Researcher: The target is the flagellar protein FlgN from Actinomycetota, possibly just one domain of it: MPQSILQRRLVDVSERLKRLRAELAVTDEQLAFLEDEADDARLRALVAETPLGDVEARDARRHADALTRHRDALTRSVADLVREQDALLDRMSADLSAH

The starting binder is a nanobody: QVQLVESGGALVQPGGSLRLSCAASGFTFNDYLVRWYRQAPGKEREWVAAILWLIGFTTYEDSVKGRFTISRDDARNTVYLQMNSLKPEDTAVYYCAAARVRGLRGGRGTRSKYHWGQGTQVTVSS

Computed backbone of the complex, before any changes:
């Protein structure tokens, strides 16, 4: 693979990695809010023991759990891009050594 | 000065569609969690859909998945709820609620950090 193609792919992967890391940071901040909301709703439901309190606690936990799954998927995507970045760097090193 | 204004509620037949709007004034949605809730007569208010504006992450209550879509319009500072395949069970007053999630903990009193709209009536009937 020509070095110019490898360099363009490396730039693309690096830019996407930068964007995903920024999204992950924002996601973590928002997840902290949703986790606090879910904990607060759970405590209110334990004290109140009402149908409204139970519904609010369930909904808040469901929302926090959904964002957690999204955050976990972002973490895996970051790990995959790091592996791709490393592979491109290894490829570039191998090409330089052969030529 | 801070307001949320819902619009778009109407009477529709089963199987019909509606799009609700939630427009904000006095703030921008950038760092906000926006939720749609609904409350039918004699029933508990329930969550329907949510969007975390900045990252575009959306979530839905199970009974509306695949039928309802929450979206955002940056230019109009507006959140939409597109409601398709409407059922009589969807009859309710729909409320828009928004809370700033950046730079704040959700902790004690999280509910009091929400701005609420006045609601818009959706009726699904033959």
């Amino acid at each position: 693979m020509p070095q110019s193609i490898l360099q363009r792919r490396l730039v693309d992967v690096s830019e996407r990695l930068k964007r995903l890391r920024a999204e992950l940071a924002v996601t973590d901040e928002q997840l902290a809010f949703l986790e606090d909301e879910a904990d607060d709703a759970r405590l209110r439901a334990l004290v109140a023991e009402t149908p409204l309190g139970d519904v609010e606690a369930r909904d808040a936990r469901r929302h926090a759990d959904a964002l957690t799954r999204h955050r976990d998927a972002l973490t895996r995507s970051v790990a995959d891009l790091v592996r791709e970045q490393d592979a491109l760097l290894d490829r570039m090193s191998a090409d330089l050594s052969a030529h | 000065q801070v307001q949320l204004v819902e619009s778009g509620g109407a009477l529709v037949q089963p199987g019909g569609s509606l799009r609700l709007s939630c427009a904000a004034s006095g703030f921008t949605f950038n760092d906000y969690l926006v939720r749609w809730y609904r409350q039918a007569p004699g029933k508990e208010r329930e969550w329907v859909a949510a969007i975390l504006w900045l990252i575009g992450f959306t979530t839905y209550e199970d009974s509306v998945k695949g039928r309802f879509t929450i979206s955002r319009d940056d230019a109009r500072n507006t959140v939409y709820l597109q409601m398709n395949s409407l059922k009589p069970e969807d009859t309710a007053v729909y409320y828009c609620a928004a809370a700033r999630v950046r730079g704040l903990r959700g902790g004690r009193g999280t509910r009091s950090k929400y701005h609420w709209g006045q609601g818009t009536q959706v009726t699904v009937s033959s």

Where does it sit?

Modeller: On a helical surface. The structures and the effects of each substitution are computed, not measured, and numbering is sequential along each chain, not by an antibody scheme. The binder's CDR2 loop covers target Val26, Gln30, Ala66, Leu67 and His70. CDR1 reaches target His63 and Glu37, while CDR3 meets target Phe33 and the acidic Asp36, Glu37 and Glu56. Each round is compared with the parent sequence, the best design so far.

Researcher: With tyrosine in place of Leu33 and serine in place of Leu54, does the nanobody bind more or less avidly?

Modeller: Apparently neither; predicted binding is about the same, so the parent sequence stays. In CDR1, Tyr33 hydrogen-bonds to target His63, where leucine only packed, and reaches target Phe33 and Leu34. In CDR2, Ser54 trades packing on target Val26 for a hydrogen bond to Gln30. Gains and losses may cancel.

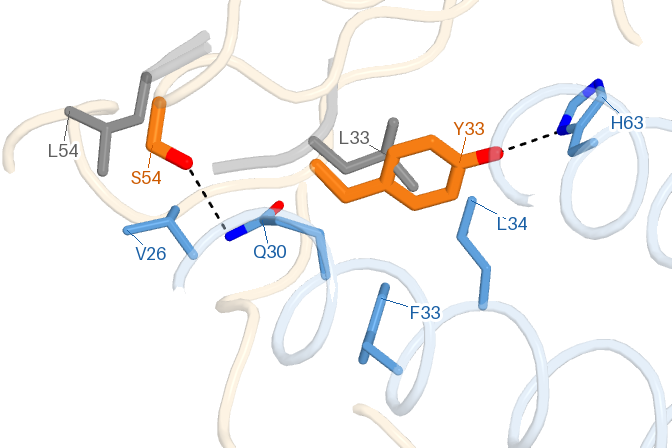
Tyrosine in place of Leu33 and serine in place of Leu54, old side chains gray and new orange, with target Val26, Gln30, Phe33, Leu34 and His63 in blue. Each close-up shows one of several predicted models, with close polar atoms joined by dashes; the text follows the consensus of the predictions, so the two can differ.

Researcher: Summarise the consequence of arginine in place of Leu52 and valine in place of Ile55.

Modeller: Greatly reduced binding is predicted. These CDR2 residues lay against target Gln30, Leu67 and Val26, and the variant cannot be placed reliably. A charge and a shorter side chain may suit that largely nonpolar patch poorly.

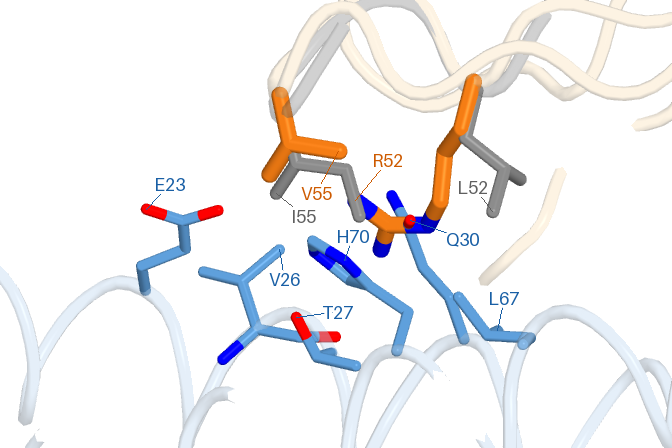
Arginine in place of Leu52 and valine in place of Ile55, overlaid on the parent's pose beside target Val26, Gln30 and Leu67.

Researcher: In what direction, if any, would glycine in place of Arg105 and glutamine in place of Gly109 move binding?

Modeller: Downward, by prediction. CDR3 loses Arg105's salt bridge to target Asp36. Position 109, which only grazed target Asp40, now rests on target Phe33. Either substitution could be responsible.

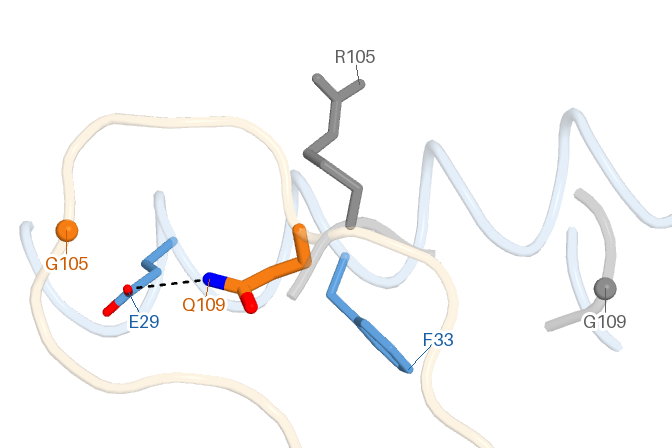
Glycine in place of Arg105 and glutamine in place of Gly109, with the parent overlaid on the new pose, near target Glu29 and Phe33.

Researcher: Is the version with phenylalanine in place of both Ala99 and Arg105 a better binder than the parent sequence?

Modeller: No, it is predicted to be poorer. In CDR3, Phe99 packs against target Phe33, which alanine hardly reached, but Phe105 loses the salt bridge to target Asp36 and finds no stable partner.

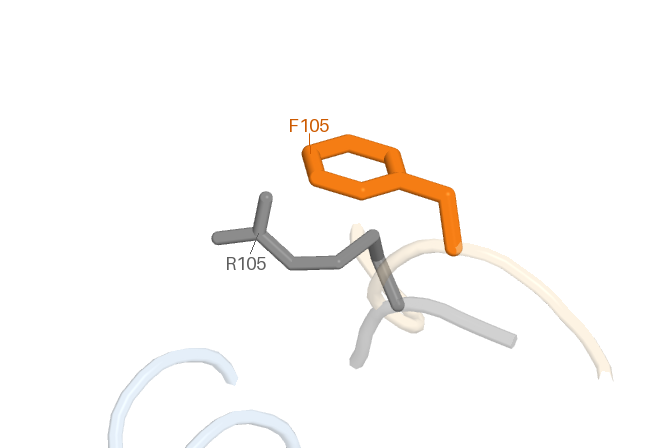
Phenylalanine in place of Arg105, with the parent overlaid on the new pose.

Researcher: With serine in place of Leu54 and valine in place of Gly107, is binding more or less avid?

Modeller: Less avid, the prediction suggests. Ser54 again exchanges target Val26 for a hydrogen bond to Gln30, while Val107 brushes target Asp36 where glycine had no lasting contact. CDR3 gains contacts elsewhere, so the contacts do not readily explain the decline.

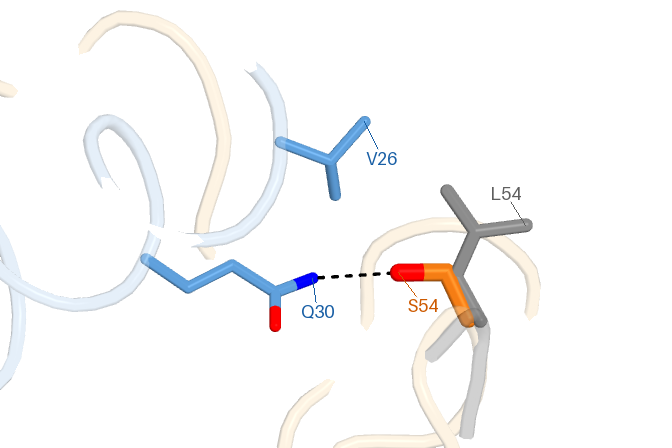
Serine in place of Leu54, with target Val26 and Gln30.

Researcher: What follows from methionine in place of Leu54 and glutamate in place of Arg100?

Modeller: Sharply reduced predicted binding, with no dependable pose. Leu54 covered target Val26, and CDR3's Arg100 just skimmed target Phe33. Reversing a charge near an acidic surface could be costly, though methionine may contribute.

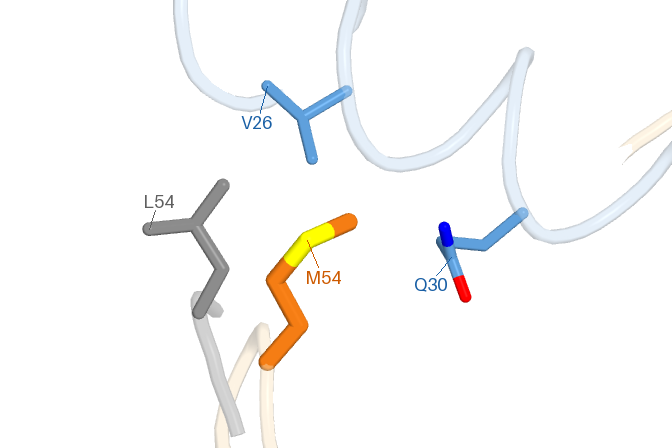
Methionine in place of Leu54, with target Val26 and Gln30.

Researcher: Which way, if any, does binding move with leucine in place of Arg105 and histidine in place of Tyr114?

Modeller: It stays put in the prediction, and the parent sequence is kept. CDR3 gives up both the salt bridge to target Asp36 and Tyr114's hydrogen bond to target Glu37, so neither seems essential here.

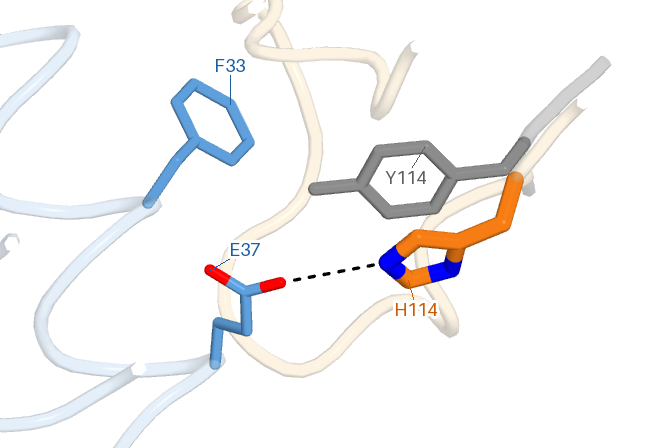
Histidine in place of Tyr114, with target Phe33 and Glu37.

Researcher: Do phenylalanine in place of Leu33 and glutamine in place of Arg102 make a better binder?

Modeller: Yes, a better one by prediction, and it becomes the parent sequence. The binder's new Phe33 keeps leucine's contact with target His63 and adds target Phe33 and Leu34, although binder Arg35 loses its salt bridge to target Glu37. CDR3's position 102 scarcely meets the target before or after. The ring's broader packing is the likelier cause, but it is not isolated.

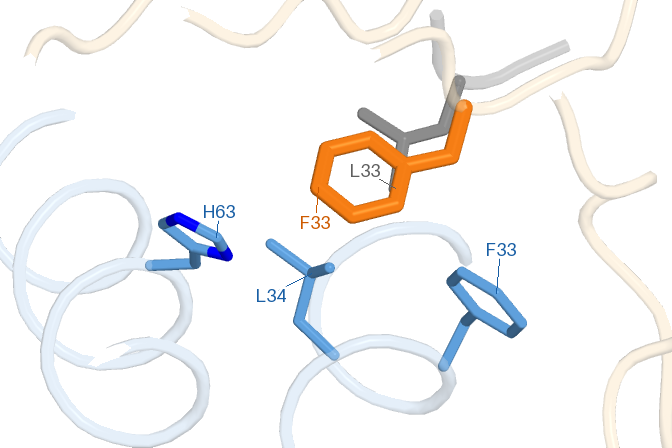
Phenylalanine in place of Leu33, with target Phe33, Leu34 and His63.

Researcher: With tryptophan in place of Leu52 and phenylalanine in place of Ile55, does it bind more or less avidly?

Modeller: Far less avidly, as modelled, and no credible pose emerges. The old side chains fitted against target Val26, Thr27, Gln30 and Leu67, where two large rings may lack room.

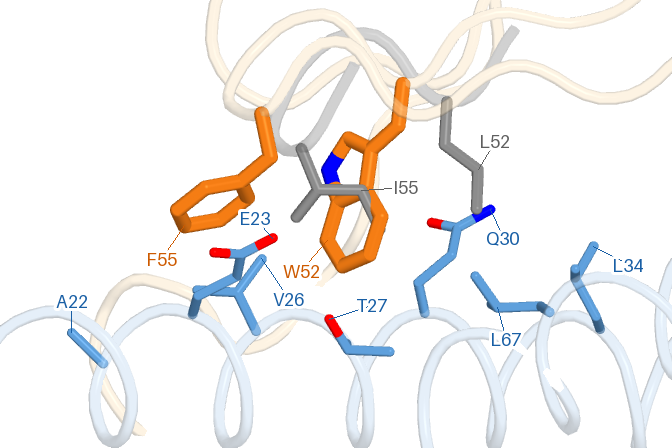
Tryptophan in place of Leu52 and phenylalanine in place of Ile55, with target Val26, Thr27, Gln30 and Leu67.

Researcher: Summarise the effect of threonine in place of Ile55 and leucine in place of Gly109.

Modeller: Much weaker predicted binding, with the placement uncertain. Threonine offers less nonpolar surface for Ile55's target partners, Val26, Thr27 and Gln30. Leucine might also crowd CDR3 where Gly109 grazed target Asp36 and Asp40.

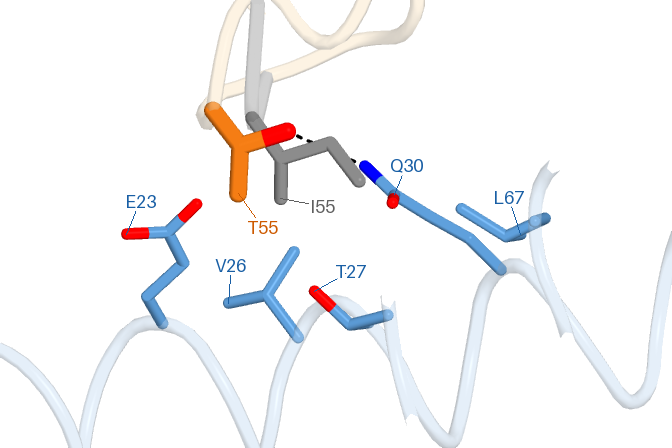
Threonine in place of Ile55, with target Val26, Thr27 and Gln30.

Researcher: Where would methionine in place of Phe57 and phenylalanine in place of Arg111 take binding?

Modeller: Steeply downward, in the prediction. In CDR2, Met57 keeps target Ala66 and Leu67 but loses His70, and binder Ile55 loses its packing too. In CDR3, Phe111 drops arginine's contact with target Arg44. Removing that like-charge pairing might be expected to help, so the lost packing may matter more.

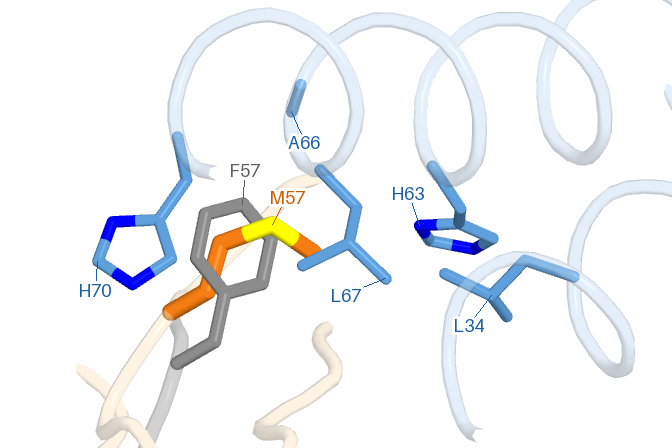
Methionine in place of Phe57, with target Ala66, Leu67 and His70.

Researcher: Does the version with leucine in place of Arg105 and lysine in place of Gly107 beat the parent sequence?

Modeller: No, they are predicted to be on par, so the parent sequence stays. Neither CDR3 position holds a steady target contact in this parent or the variant, which may explain the tolerance.

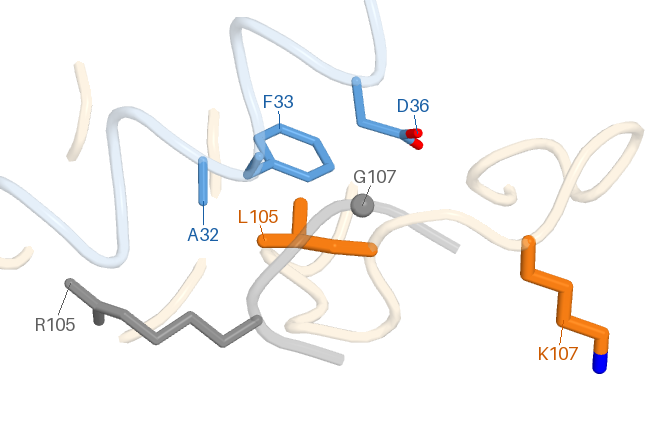
Leucine in place of Arg105 and lysine in place of Gly107, with the parent overlaid on the new pose, near target Ala32, Phe33 and Asp36.

Researcher: With histidine in place of both Leu52 and Leu54, is binding more or less avid?

Modeller: More avid, as computed, and this becomes the parent sequence. His52 gives up target Leu67 but packs against target Gln30, Leu34 and His63, hydrogen-bonding to Gln30 and His63. His54 retains target Val26, and binder Arg35 regains its salt bridge. Compact polar rings may suit this mixed surface.

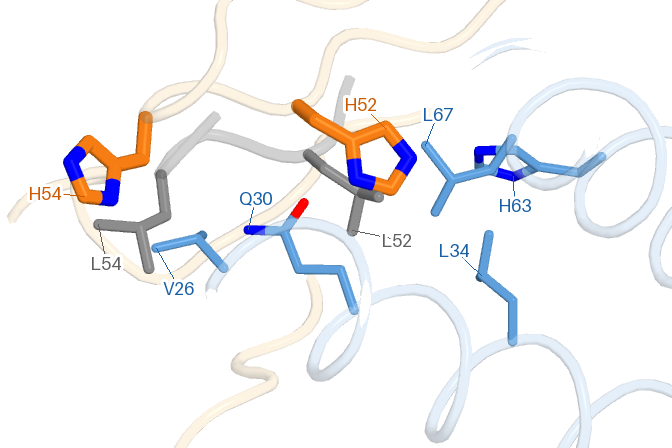
Histidine in place of Leu52 and Leu54, with target Val26, Gln30, Leu34, His63 and Leu67.

Researcher: What is the consequence of asparagine in place of His54 and leucine in place of Ile55?

Modeller: Greatly reduced binding is expected. The old pair covered target Val26 and Glu23. The binder now adopts a different pose, with Asn54 unengaged and Leu55 against distant target Leu96, suggesting that the original patch is sensitive to side-chain shape.

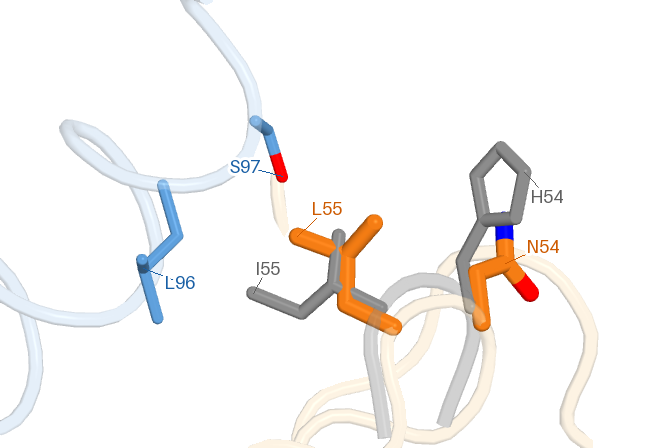
Asparagine in place of His54 and leucine in place of Ile55, with the parent overlaid on the new pose, near target Leu96 and Ser97.

Researcher: In what direction, if any, do leucine in place of Phe57 and tyrosine in place of Thr110 move binding?

Modeller: Far downward, by prediction, leaving no trustworthy pose. Leucine may not span target Ala66, Leu67 and His70 as the ring did. Tyrosine also adds bulk where CDR3's Thr110 lightly touched target Phe33 and Asp40.

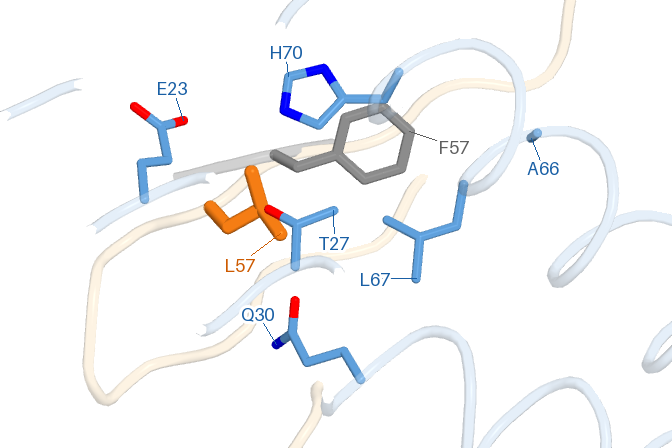
Leucine in place of Phe57, with target Ala66, Leu67 and His70.

Researcher: Is the binder better with threonine in place of Arg35 and proline in place of Phe57?

Modeller: No, it is predicted to be far poorer, and its position is unresolved. Threonine cannot reproduce Arg35's salt bridge from CDR1 to target Glu37 and may not reach target His63. Proline removes the ring lying on target Ala66, Leu67 and His70, and could distort CDR2.

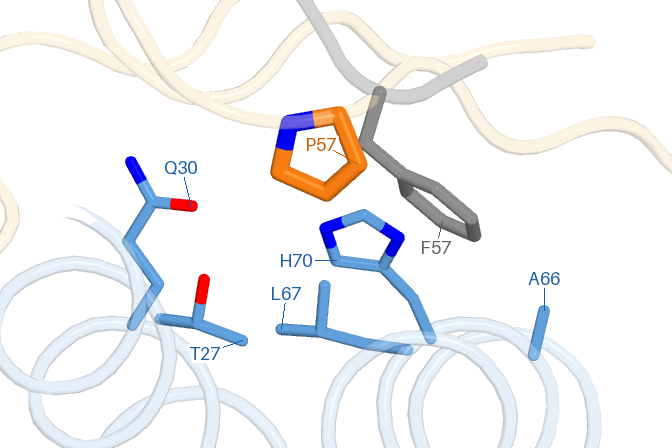
Proline in place of Phe57, with target Ala66, Leu67 and His70.

Researcher: With leucine in place of His52 and tyrosine in place of Ala99, does it bind more or less avidly?

Modeller: More avidly, the prediction indicates, giving a new parent sequence with a shifted pose. Ala99 packed only against target Phe33; Tyr99 hydrogen-bonds to that residue's backbone and lies against target Phe33, Leu34 and Glu37. Leu52 surrenders histidine's hydrogen bonds and again rests on target Gln30 and Leu67. Tyrosine's reach plausibly helps, though the two effects are not separated.

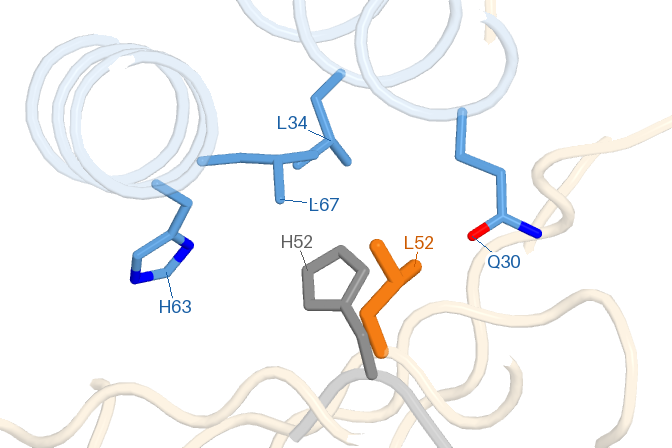
Leucine in place of His52, with target Gln30, Leu34, His63 and Leu67.

Researcher: Summarise the effect of alanine in place of Tyr99 and glycine in place of Arg105.

Modeller: Severely reduced predicted binding, so the parent sequence stands. Tyr99's contacts vanish, as do Arg105's packing on target Ala32 and Phe33 and its salt bridge to Asp36. Both losses may count.

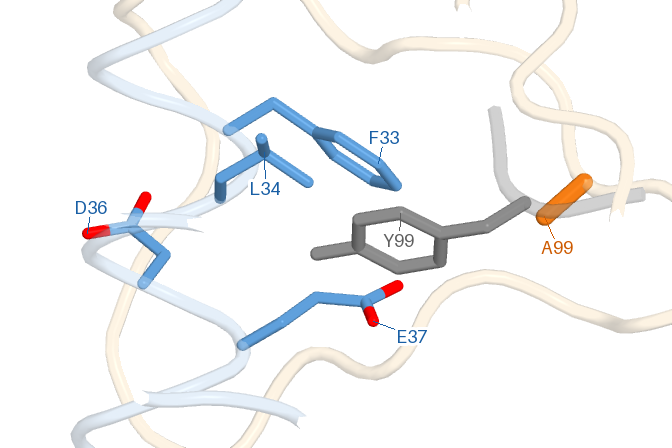
Alanine in place of Tyr99, with target Phe33, Leu34, Asp36 and Glu37.

Researcher: Which design is best overall?

Modeller: The one with phenylalanine in place of Leu33, histidine in place of Leu54, tyrosine in place of Ala99 and glutamine in place of Arg102: QVQLVESGGALVQPGGSLRLSCAASGFTFNDYFVRWYRQAPGKEREWVAAILWHIGFTTYEDSVKGRFTISRDDARNTVYLQMNSLKPEDTAVYYCAAYRVQGLRGGRGTRSKYHWGQGTQVTVSS

It is predicted to bind far better than the starting design, with a confidently modelled interface.

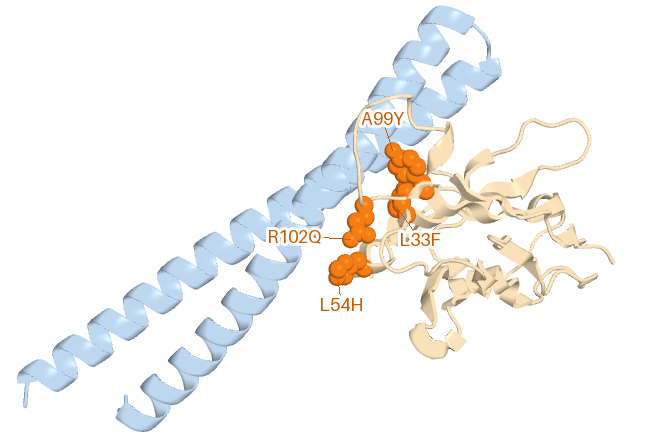
The whole final complex, target pale blue and binder pale orange, with side chains that differ from the start as orange spheres.

Researcher: What does this target want from a binder?

Modeller: The predictions favor aromatic residues at binder positions 33 and 99, together covering target Phe33, Leu34, Glu37 and His63. In CDR2 they favor leucine or histidine at 52 beside target Gln30, histidine at 54 on target Val26, isoleucine at 55 against target Glu23, Val26 and Thr27, and phenylalanine at 57 across target Ala66, Leu67 and His70.

Around that core, the target's acids find charged or polar partners: binder Arg35 and Tyr114 meet Glu37, framework Arg45 meets Glu56, and binder Thr110 meets Asp40. Binder Arg105 pairs with target Asp36, although earlier parents tolerate leucine there.

The predictions argue against replacing Ile55 or Phe57, putting arginine or tryptophan at 52, introducing glutamate at 100, or stripping the side chains from 99 and 105 together. Every round pairs two substitutions, so these preferences for individual positions remain inferences.